# Side-chain preferences of a minibinder against Hypoxic response protein 1

The site on Hypoxic response protein 1 poses a problem of mixed chemistry. Its helices and loops place aliphatic and aromatic side chains beside charged residues and backbone polar groups, so a binder has to cover nonpolar surface without paying too much to strip water from its polar neighbours. The binder here is an 89-residue minibinder that faces the site with its first helix and three strands. All structures and outcomes below are computed, so stronger and weaker describe predictions and not measured affinities.

Target sequence: MLARDIMTTNVITITPSARIYELTRLLAEKQISGVPVCDGDNHVVGIVGEADLLGLVNGHLVRDIMSQPVIGVDAEDPVEKVAAILHEKRIKRVPVYSNGRLVGIISRADIVAAMARENK

Starting binder sequence: HMSPEEEAIQAKIEALKERILSLFLSLADRGVYARLGYDGDKFILIIETFDEGGNEQVEEYAVSMTGKTEPEVLRELVAALERILKAVQ

A model of the two together, with the target as the first chain:
């Protein structure tokens, strides 16, 4: 089972210059818990999620609360490798790349759901 | 490293943080956008809304941390957010 088999492919993103309220609105409207932060050329510069909304900031932009450095996986990586990265780095989600391009996102919940489907 | 008592306190803190995030999202469904700021010894609850012309309106509510435990501060934040949510429902 590969990263591409379980990833969310219609990847919703946000820019680092977006306001924090735009992030909150996006997460609520799309019913998602986090997104890659991209600088407008399909270049992932961060990851941001609902837990980051509790961040103590003196700014008001997504770049002020986003997580760096960005640790990603390849679409051809085994799911076991993706699970290990999420655990070892203590991160909740990772972008998925194919040929250097952002093609998906995987969360811990996506791995759990995929493993539950596999066992049926 | 943590004792059972410390783990119970940490679990309470995490539950309060989860409640705050749930309230942020519930408020966002009603066009009310809450976030946290920090000013030395205070959390600042920042409430952003938009008027009919799209102009941002900002309200700030300070919650002092002085003489309070983290759970006490978080409970005050939850109470403030619950009042705001009730007012906009």
């Amino acid at each position: 089972m590969l990263a591409r088999d379980i990833m969310t492919t219609n990847v919703i993103t946000i820019t680092p210059s977006a306001r924090i309220y735009e992030l909150t609105r996006l997460l609520a409207e799309k019913q998602i818990s986090g997104v890659p932060v991209c600088d407008g050329d399909n270049h992932v510069v961060g990851i941001v999620g609902e837990a980051d909304l509790l961040g103590l900031v003196n700014g008001h932009l997504v770049r002020d609360i986003m997580s760096q450095p960005v640790i990603g996986v390849d679409a051809e990586d085994p799911v076991e490798k993706v699970a290990a990265i999420l655990h070892e780095k203590r991160i909740k989600r990772v972008p998925v790349y194919s040929n250097g391009r952002l093609v998906g996102i995987i969360s811990r919940a996506d791995i759990v759901a995929a493993m539950a489907r596999e066992n049926k | 490293h943590m004792s059972p008592e410390e783990e119970a306190i940490q679990a309470k803190i995490e539950a309060l943080k989860e409640r705050i995030l749930s309230l942020f999202l519930s408020l966002a469904d009603r066009g009310v956008y809450a976030r946290l700021g920090y000013d030395g010894d205070k959390f600042i609850l920042i409430i952003e809304t938009f008027d009919e012309g799209g102009n941002e309106q900002v309200e700030e509510y300070a919650v002092s941390m002085t003489g309070k435990t983290e759970p006490e501060v978080l409970r005050e934040l939850v109470a403030a957010l619950e009042r705001i949510l009730k007012a906009v429902q």

Each trial mutates the template, meaning the best binder so far, and is compared with it. Mutations are carried forward only where stated.

## 1. Y33W

Binder Tyr33, on strand 1, rests against target Tyr21 and Arg25, and Y33W enlarges its ring. The modelled interaction gets much weaker. The variant cannot be placed reliably on the target, so its contacts are unknown, but the indole may be too bulky for this space.

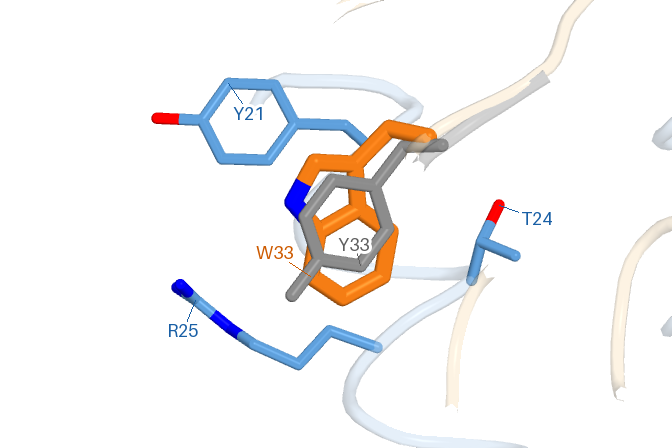
Y33W is laid onto the template's pose near target Tyr21, Thr24 and Arg25, with the old side chain gray, the new one orange and target residues blue. The close-ups each come from a single predicted structure, whose polar contacts are dashed; the text goes by what most predictions agree on, which may be fewer bonds.

## 2. L21R

L21R puts a positive charge on helix 1, where binder Leu21 contacts target Glu50 and Leu54. The result is a far weaker modelled interaction. Arginine reaches the same residues but forms no salt bridge with Glu50, which suggests a cost for partly burying its charge beside Leu54.

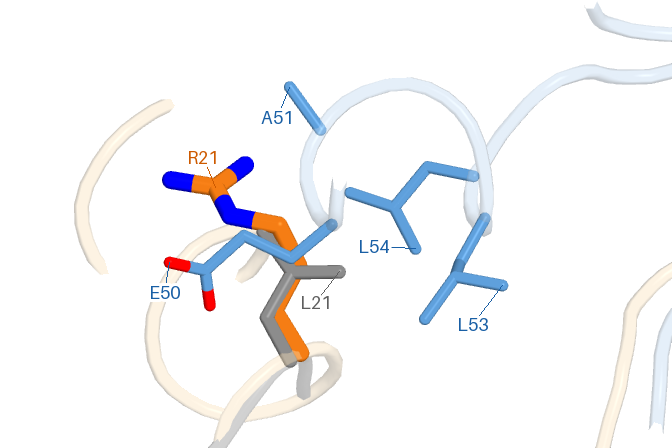
L21R is shown with target Glu50, Ala51, Leu53 and Leu54.

## 3. A79E

A79E adds a carboxylate on helix 2, where binder Ala79 has no consistent contact with the target. The modelled interaction is essentially unchanged. Glutamate finds no lasting partner either, as expected for a position outside the interface.

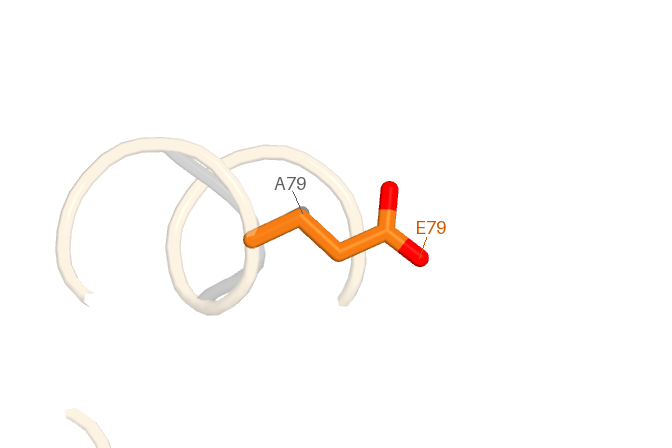
A79E is shown with no target residue near enough to draw.

## 4. L25V

Binder Leu25, on helix 1, lies against target Ala28, and L25V shortens it. This greatly weakens the modelled interaction. Valine still meets that alanine, but binder Ala28 loses its contact with target Thr24. The shorter, β-branched side chain may alter how the helix sits on the target.

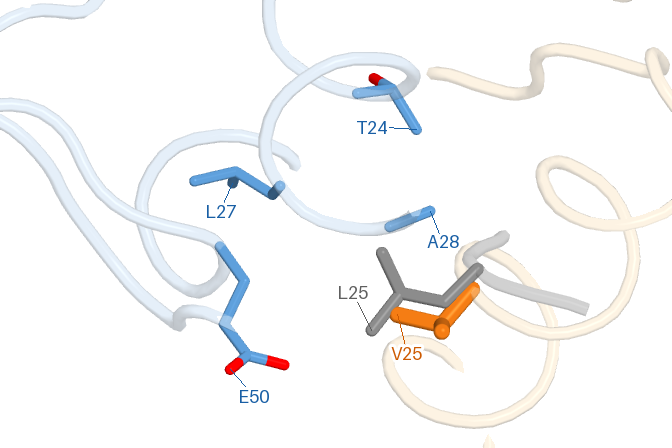
L25V is shown with target Thr24, Leu27, Ala28 and Glu50.

## 5. Y33M

Y33M replaces the binder ring that meets target Tyr21 and Arg25 with a flexible thioether chain. The modelled interaction becomes much weaker, and no dependable bound arrangement emerges. Taken with the tryptophan variant, this suggests that hydrophobicity alone cannot substitute for the shape or hydroxyl of tyrosine.

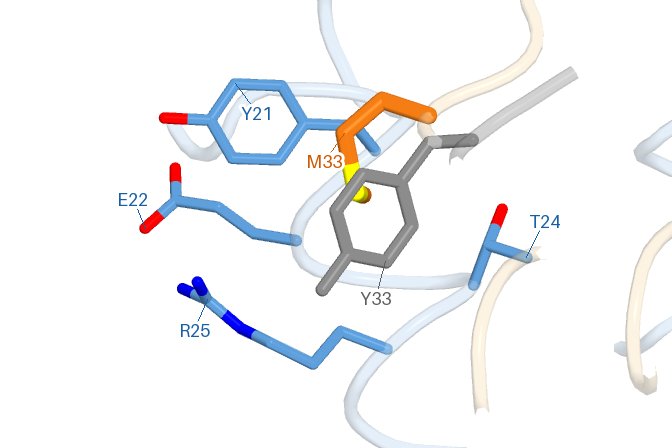
Y33M is laid onto the template's pose beside target Tyr21, Glu22, Thr24 and Arg25.

## 6. E48L

Binder Glu48, on strand 2, forms a salt bridge with target Arg19, and E48L removes its charge. The modelled interaction gets stronger, and the variant becomes the template. Leu48 now lies against target Tyr21. Covering that ring is probably worth more than the ion pair, especially as binder Glu56 also pairs with the arginine.

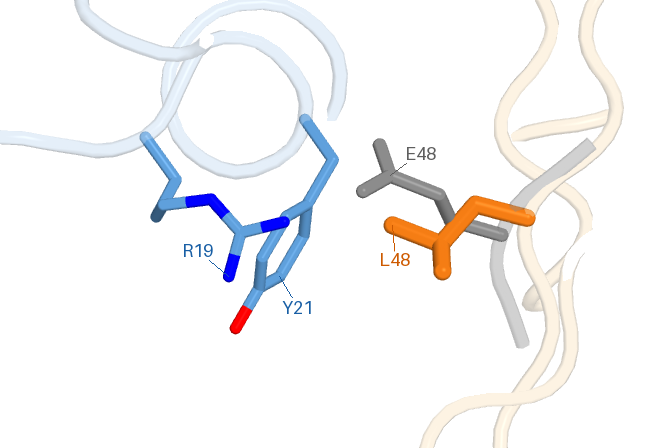
E48L is shown with target Arg19 and Tyr21.

## 7. A28S

A28S adds a hydroxyl to binder Ala28, a helix 1 residue that sits against target Thr24. The modelled interaction weakens. Serine only grazes target Thr24, Arg25 and Ala28, so a snug methyl contact seems to give way to a polar group with no hydrogen-bond partner on the target.

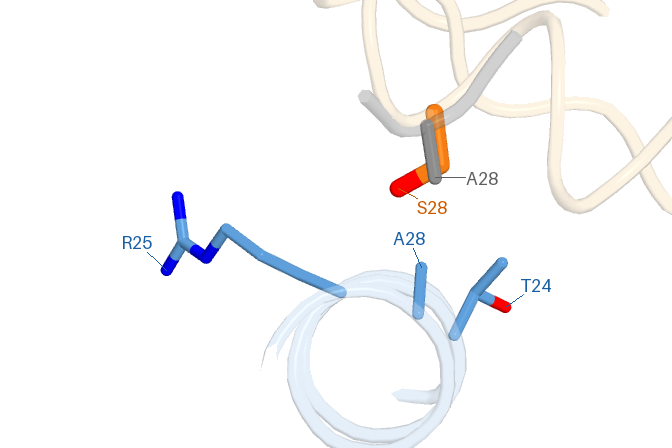
A28S is shown with target Thr24, Arg25 and Ala28.

## 8. D29L

Binder Asp29, on helix 1, makes only glancing contact with target Ala28. With D29L the modelled interaction strengthens, and the mutation joins E48L in the template. Leucine settles against target Ala28 and Glu29, while binder Arg35 gains a hydrogen bond to the backbone of target Val57. Added nonpolar contact and the removal of a like charge near target Glu29 may both contribute.

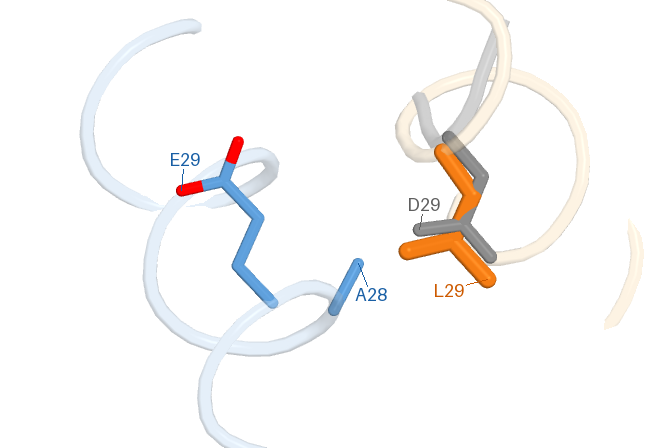
D29L is shown with target Ala28 and Glu29.

## 9. L25H + Y33Q + G37E

This trial combines L25H + Y33Q + G37E. In the template, Leu25 contacts target Leu27 and Ala28, Tyr33 meets target Tyr21 and Arg25, and Gly37 on strand 1 brushes target Leu56. The modelled interaction is far weaker, and the binder's placement becomes uncertain. Binder positions 25 and 33 are each sensitive alone, but the loss cannot be assigned to any one mutation.

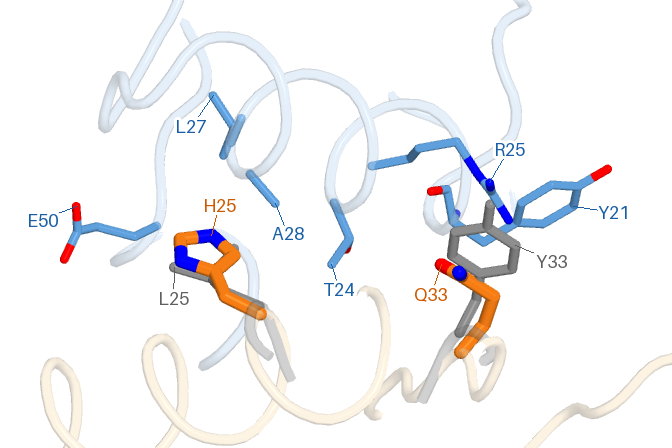
L25H + Y33Q are shown with target Tyr21, Thr24, Arg25, Leu27, Ala28 and Glu50.

## 10. Y33E

Y33E places an acid where binder Tyr33 contacts target Tyr21 and Arg25. A much weaker modelled interaction follows, with no trustworthy pose to inspect. Although glutamate could in principle pair with the arginine, that possibility apparently does not compensate for losing the ring.

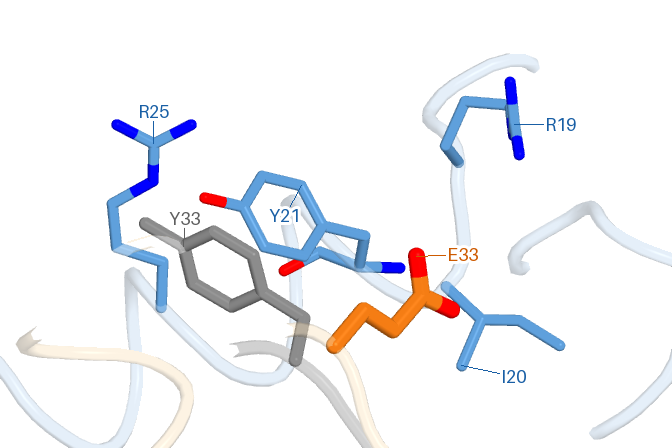
Y33E is shown with target Arg19, Ile20, Tyr21 and Arg25.

## 11. R35I

Binder Arg35, on strand 1, touches target Ile20 and hydrogen-bonds to the backbone of target Val57 and Gly59. R35I leaves the modelled interaction about level, and the template keeps arginine. Isoleucine loses those bonds and only skims target Ile20 and Tyr21. The contacts do not explain this tolerance, though the bonds may barely repay the cost of desolvating arginine.

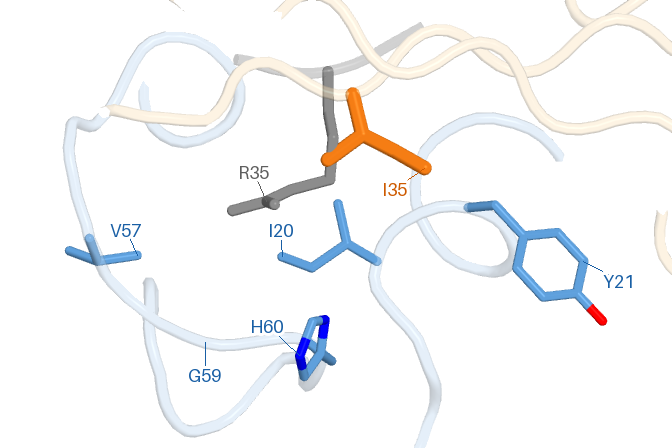
R35I is shown with target Ile20, Tyr21, Val57, Gly59 and His60.

## 12. Y38T + L48W + F50M

Y38T + L48W + F50M reshapes the binder's sheet, where Tyr38 contacts target Leu56, and Leu48 and Phe50 both contact target Tyr21. The modelled interaction weakens sharply. Thr38 and Trp48 keep their partners, Met50 has only marginal contact with its own, and binder Tyr33 gains a hydrogen bond to target Arg25. A poorer fit around target Tyr21 is plausible, but no mutation is isolated.

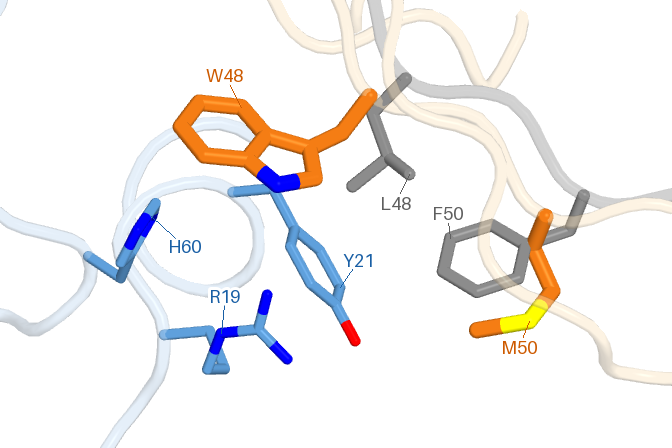
L48W + F50M are shown with target Arg19, Tyr21 and His60.

## 13. E56K

E56K reverses the charge of binder Glu56, the strand 3 residue in a salt bridge with target Arg19. The modelled interaction gets far weaker, and the complex has no well-defined geometry. The likely reason is that lysine replaces the remaining ion pair to that arginine with repulsion.

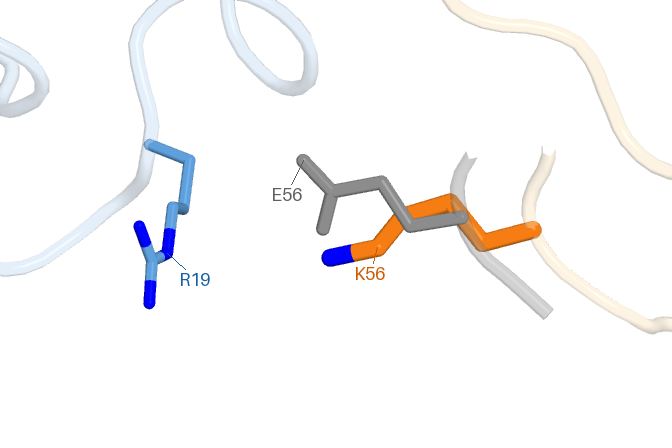
E56K is shown with target Arg19.

## 14. L21I + F43I + A80I

L21I + F43I + A80I introduces three isoleucines. Binder Leu21 contacts target Glu50, Ala51 and Leu54, binder Phe43 on strand 2 contacts target Leu56, and binder Ala80 on helix 2 has no regular partner on the target. The modelled interaction gets stronger, and all three mutations enter the template.

Ile21 retains target Glu50 and Leu54, Ile43 retains target Leu56, and Ile80 stays out of the interface. Binder Tyr38 gains contact with target Val57 and a backbone hydrogen bond to target Asn58. Binder Arg35 reaches target His60 but loses its bond to Val57, and binder Phe24 leaves target Leu54. The sheet may settle better against the target loop, although the credit belongs to the combination.

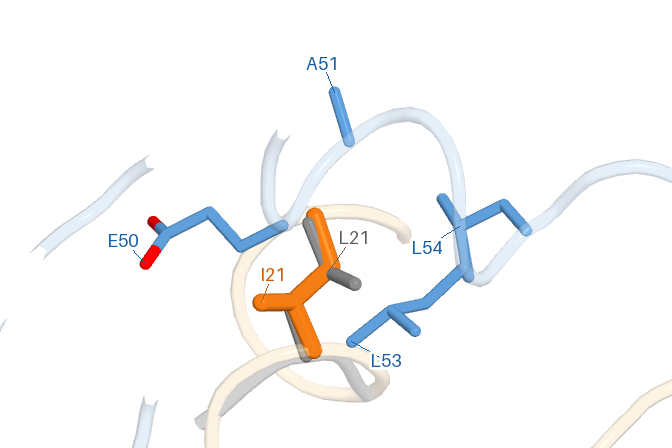
L21I is shown with target Glu50, Ala51, Leu53 and Leu54.

## 15. L48I

L48I moves the branch point of binder Leu48, which leans on target Tyr21. The modelled interaction holds steady, and leucine stays in the template. Isoleucine touches target Arg19 and Tyr21 only lightly, suggesting that moderate size and nonpolar character matter more here than exact fit.

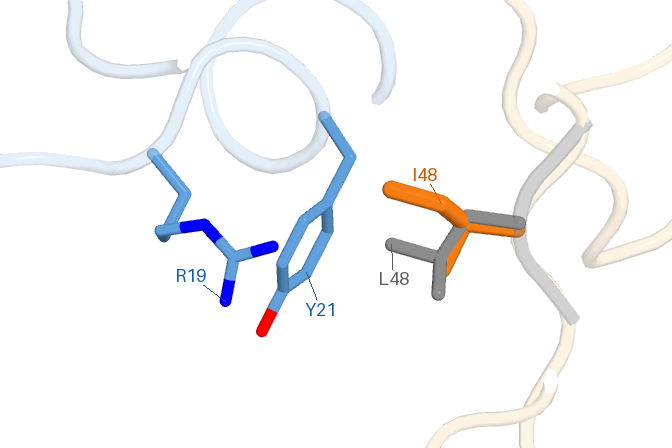
L48I is shown with target Arg19 and Tyr21.

## 16. E56D

E56D shortens the binder acid that pairs with target Arg19. There is no appreciable change in the modelled interaction, so the template keeps glutamate. Aspartate preserves the salt bridge, which alongside the lysine result implies that charge matters more than length.

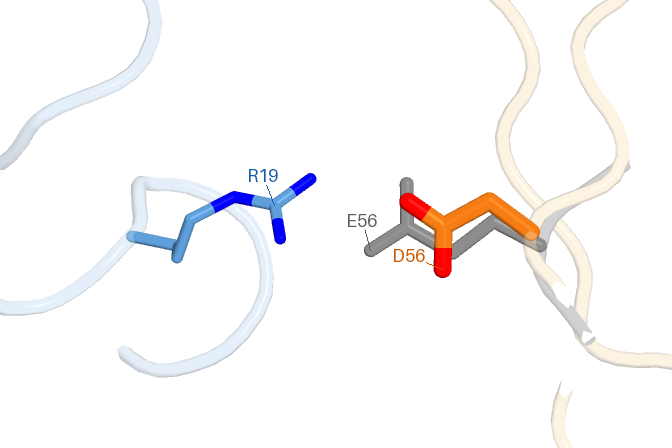
E56D is shown with target Arg19.

## 17. Y33N + R35K + L36H

Y33N + R35K + L36H alters the binder's strand 1. There Tyr33 meets target Tyr21 and Arg25, Arg35 contacts target Ile20 and His60 and bonds to the Gly59 backbone, and Leu36 covers target Leu54 and Leu56. The modelled interaction gets weaker.

Asn33 keeps only target Tyr21. Lys35 touches target Ile20 and bonds to the backbone of target Val57 and Gly59, while His36 retains both target leucines and bonds to the Leu54 backbone. The added hydrogen bonds apparently fail to offset the missing ring and greater polarity, though the individual effects cannot be separated.

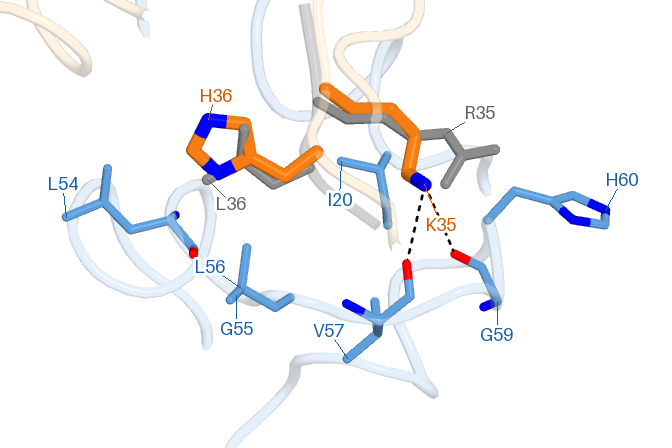
R35K + L36H are shown with target Ile20, Leu54, Leu56, Val57, Gly59 and His60.

## 18. I43V

I43V trims a carbon from binder Ile43, which contacts target Leu56. The modelled interaction stays much the same, and isoleucine is retained. Valine still reaches the leucine, so a smaller nonpolar side chain appears sufficient.

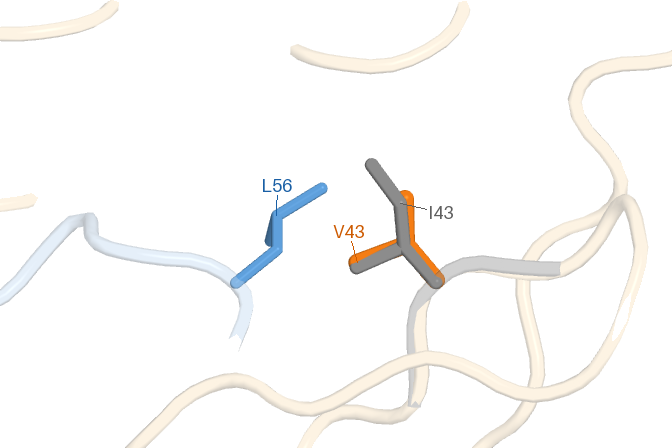
I43V is shown with target Leu56.

## What the predictions favor at this site

The best design is the template from trial 14, carrying L21I + D29L + F43I + E48L + A80I. Its modelled interaction is far stronger than that of the start, and its interface is predicted with confidence.

Final binder sequence: HMSPEEEAIQAKIEALKERIISLFLSLALRGVYARLGYDGDKIILIILTFDEGGNEQVEEYAVSMTGKTEPEVLRELVAILERILKAVQ

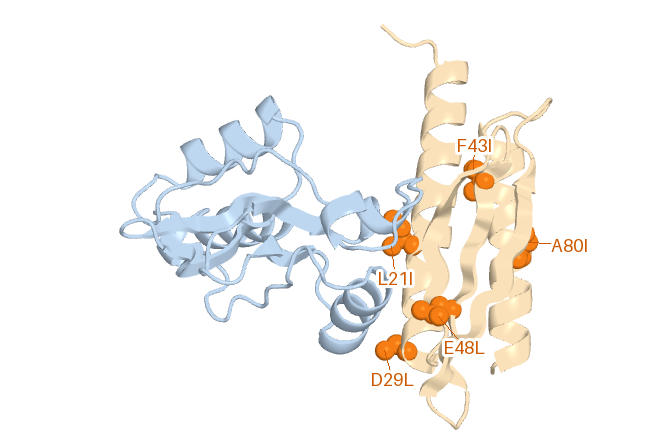
The whole final complex shows the target in pale blue and the binder in pale orange, with side chains that differ from the start as orange spheres.

The predictions favor a largely nonpolar face on binder helix 1. Ile21 covers target Glu50 and Leu54, Leu25 and Leu29 gather around target Ala28, and a small alanine at position 28 meets target Thr24. Binder Lys17, Ile20 and Phe24 also cover target Leu53 or Leu54, but alternatives there are untested.

On the binder's sheet, they favor tyrosine at 33 against target Tyr21 and Arg25, a medium aliphatic residue at 48 alongside Phe50, and an acid of either length at 56 for target Arg19. Binder Leu36, Tyr38 and isoleucine or valine at 43 cover target Leu56. Position 35 accepts arginine or isoleucine.

The predictions disfavor positive charge at binder positions 21 and 56, valine at 25, serine at 28, and replacement of Tyr33. In these models, extra hydrogen bonds are no assurance of a stronger interaction when they come at the expense of aromatic and nonpolar contact.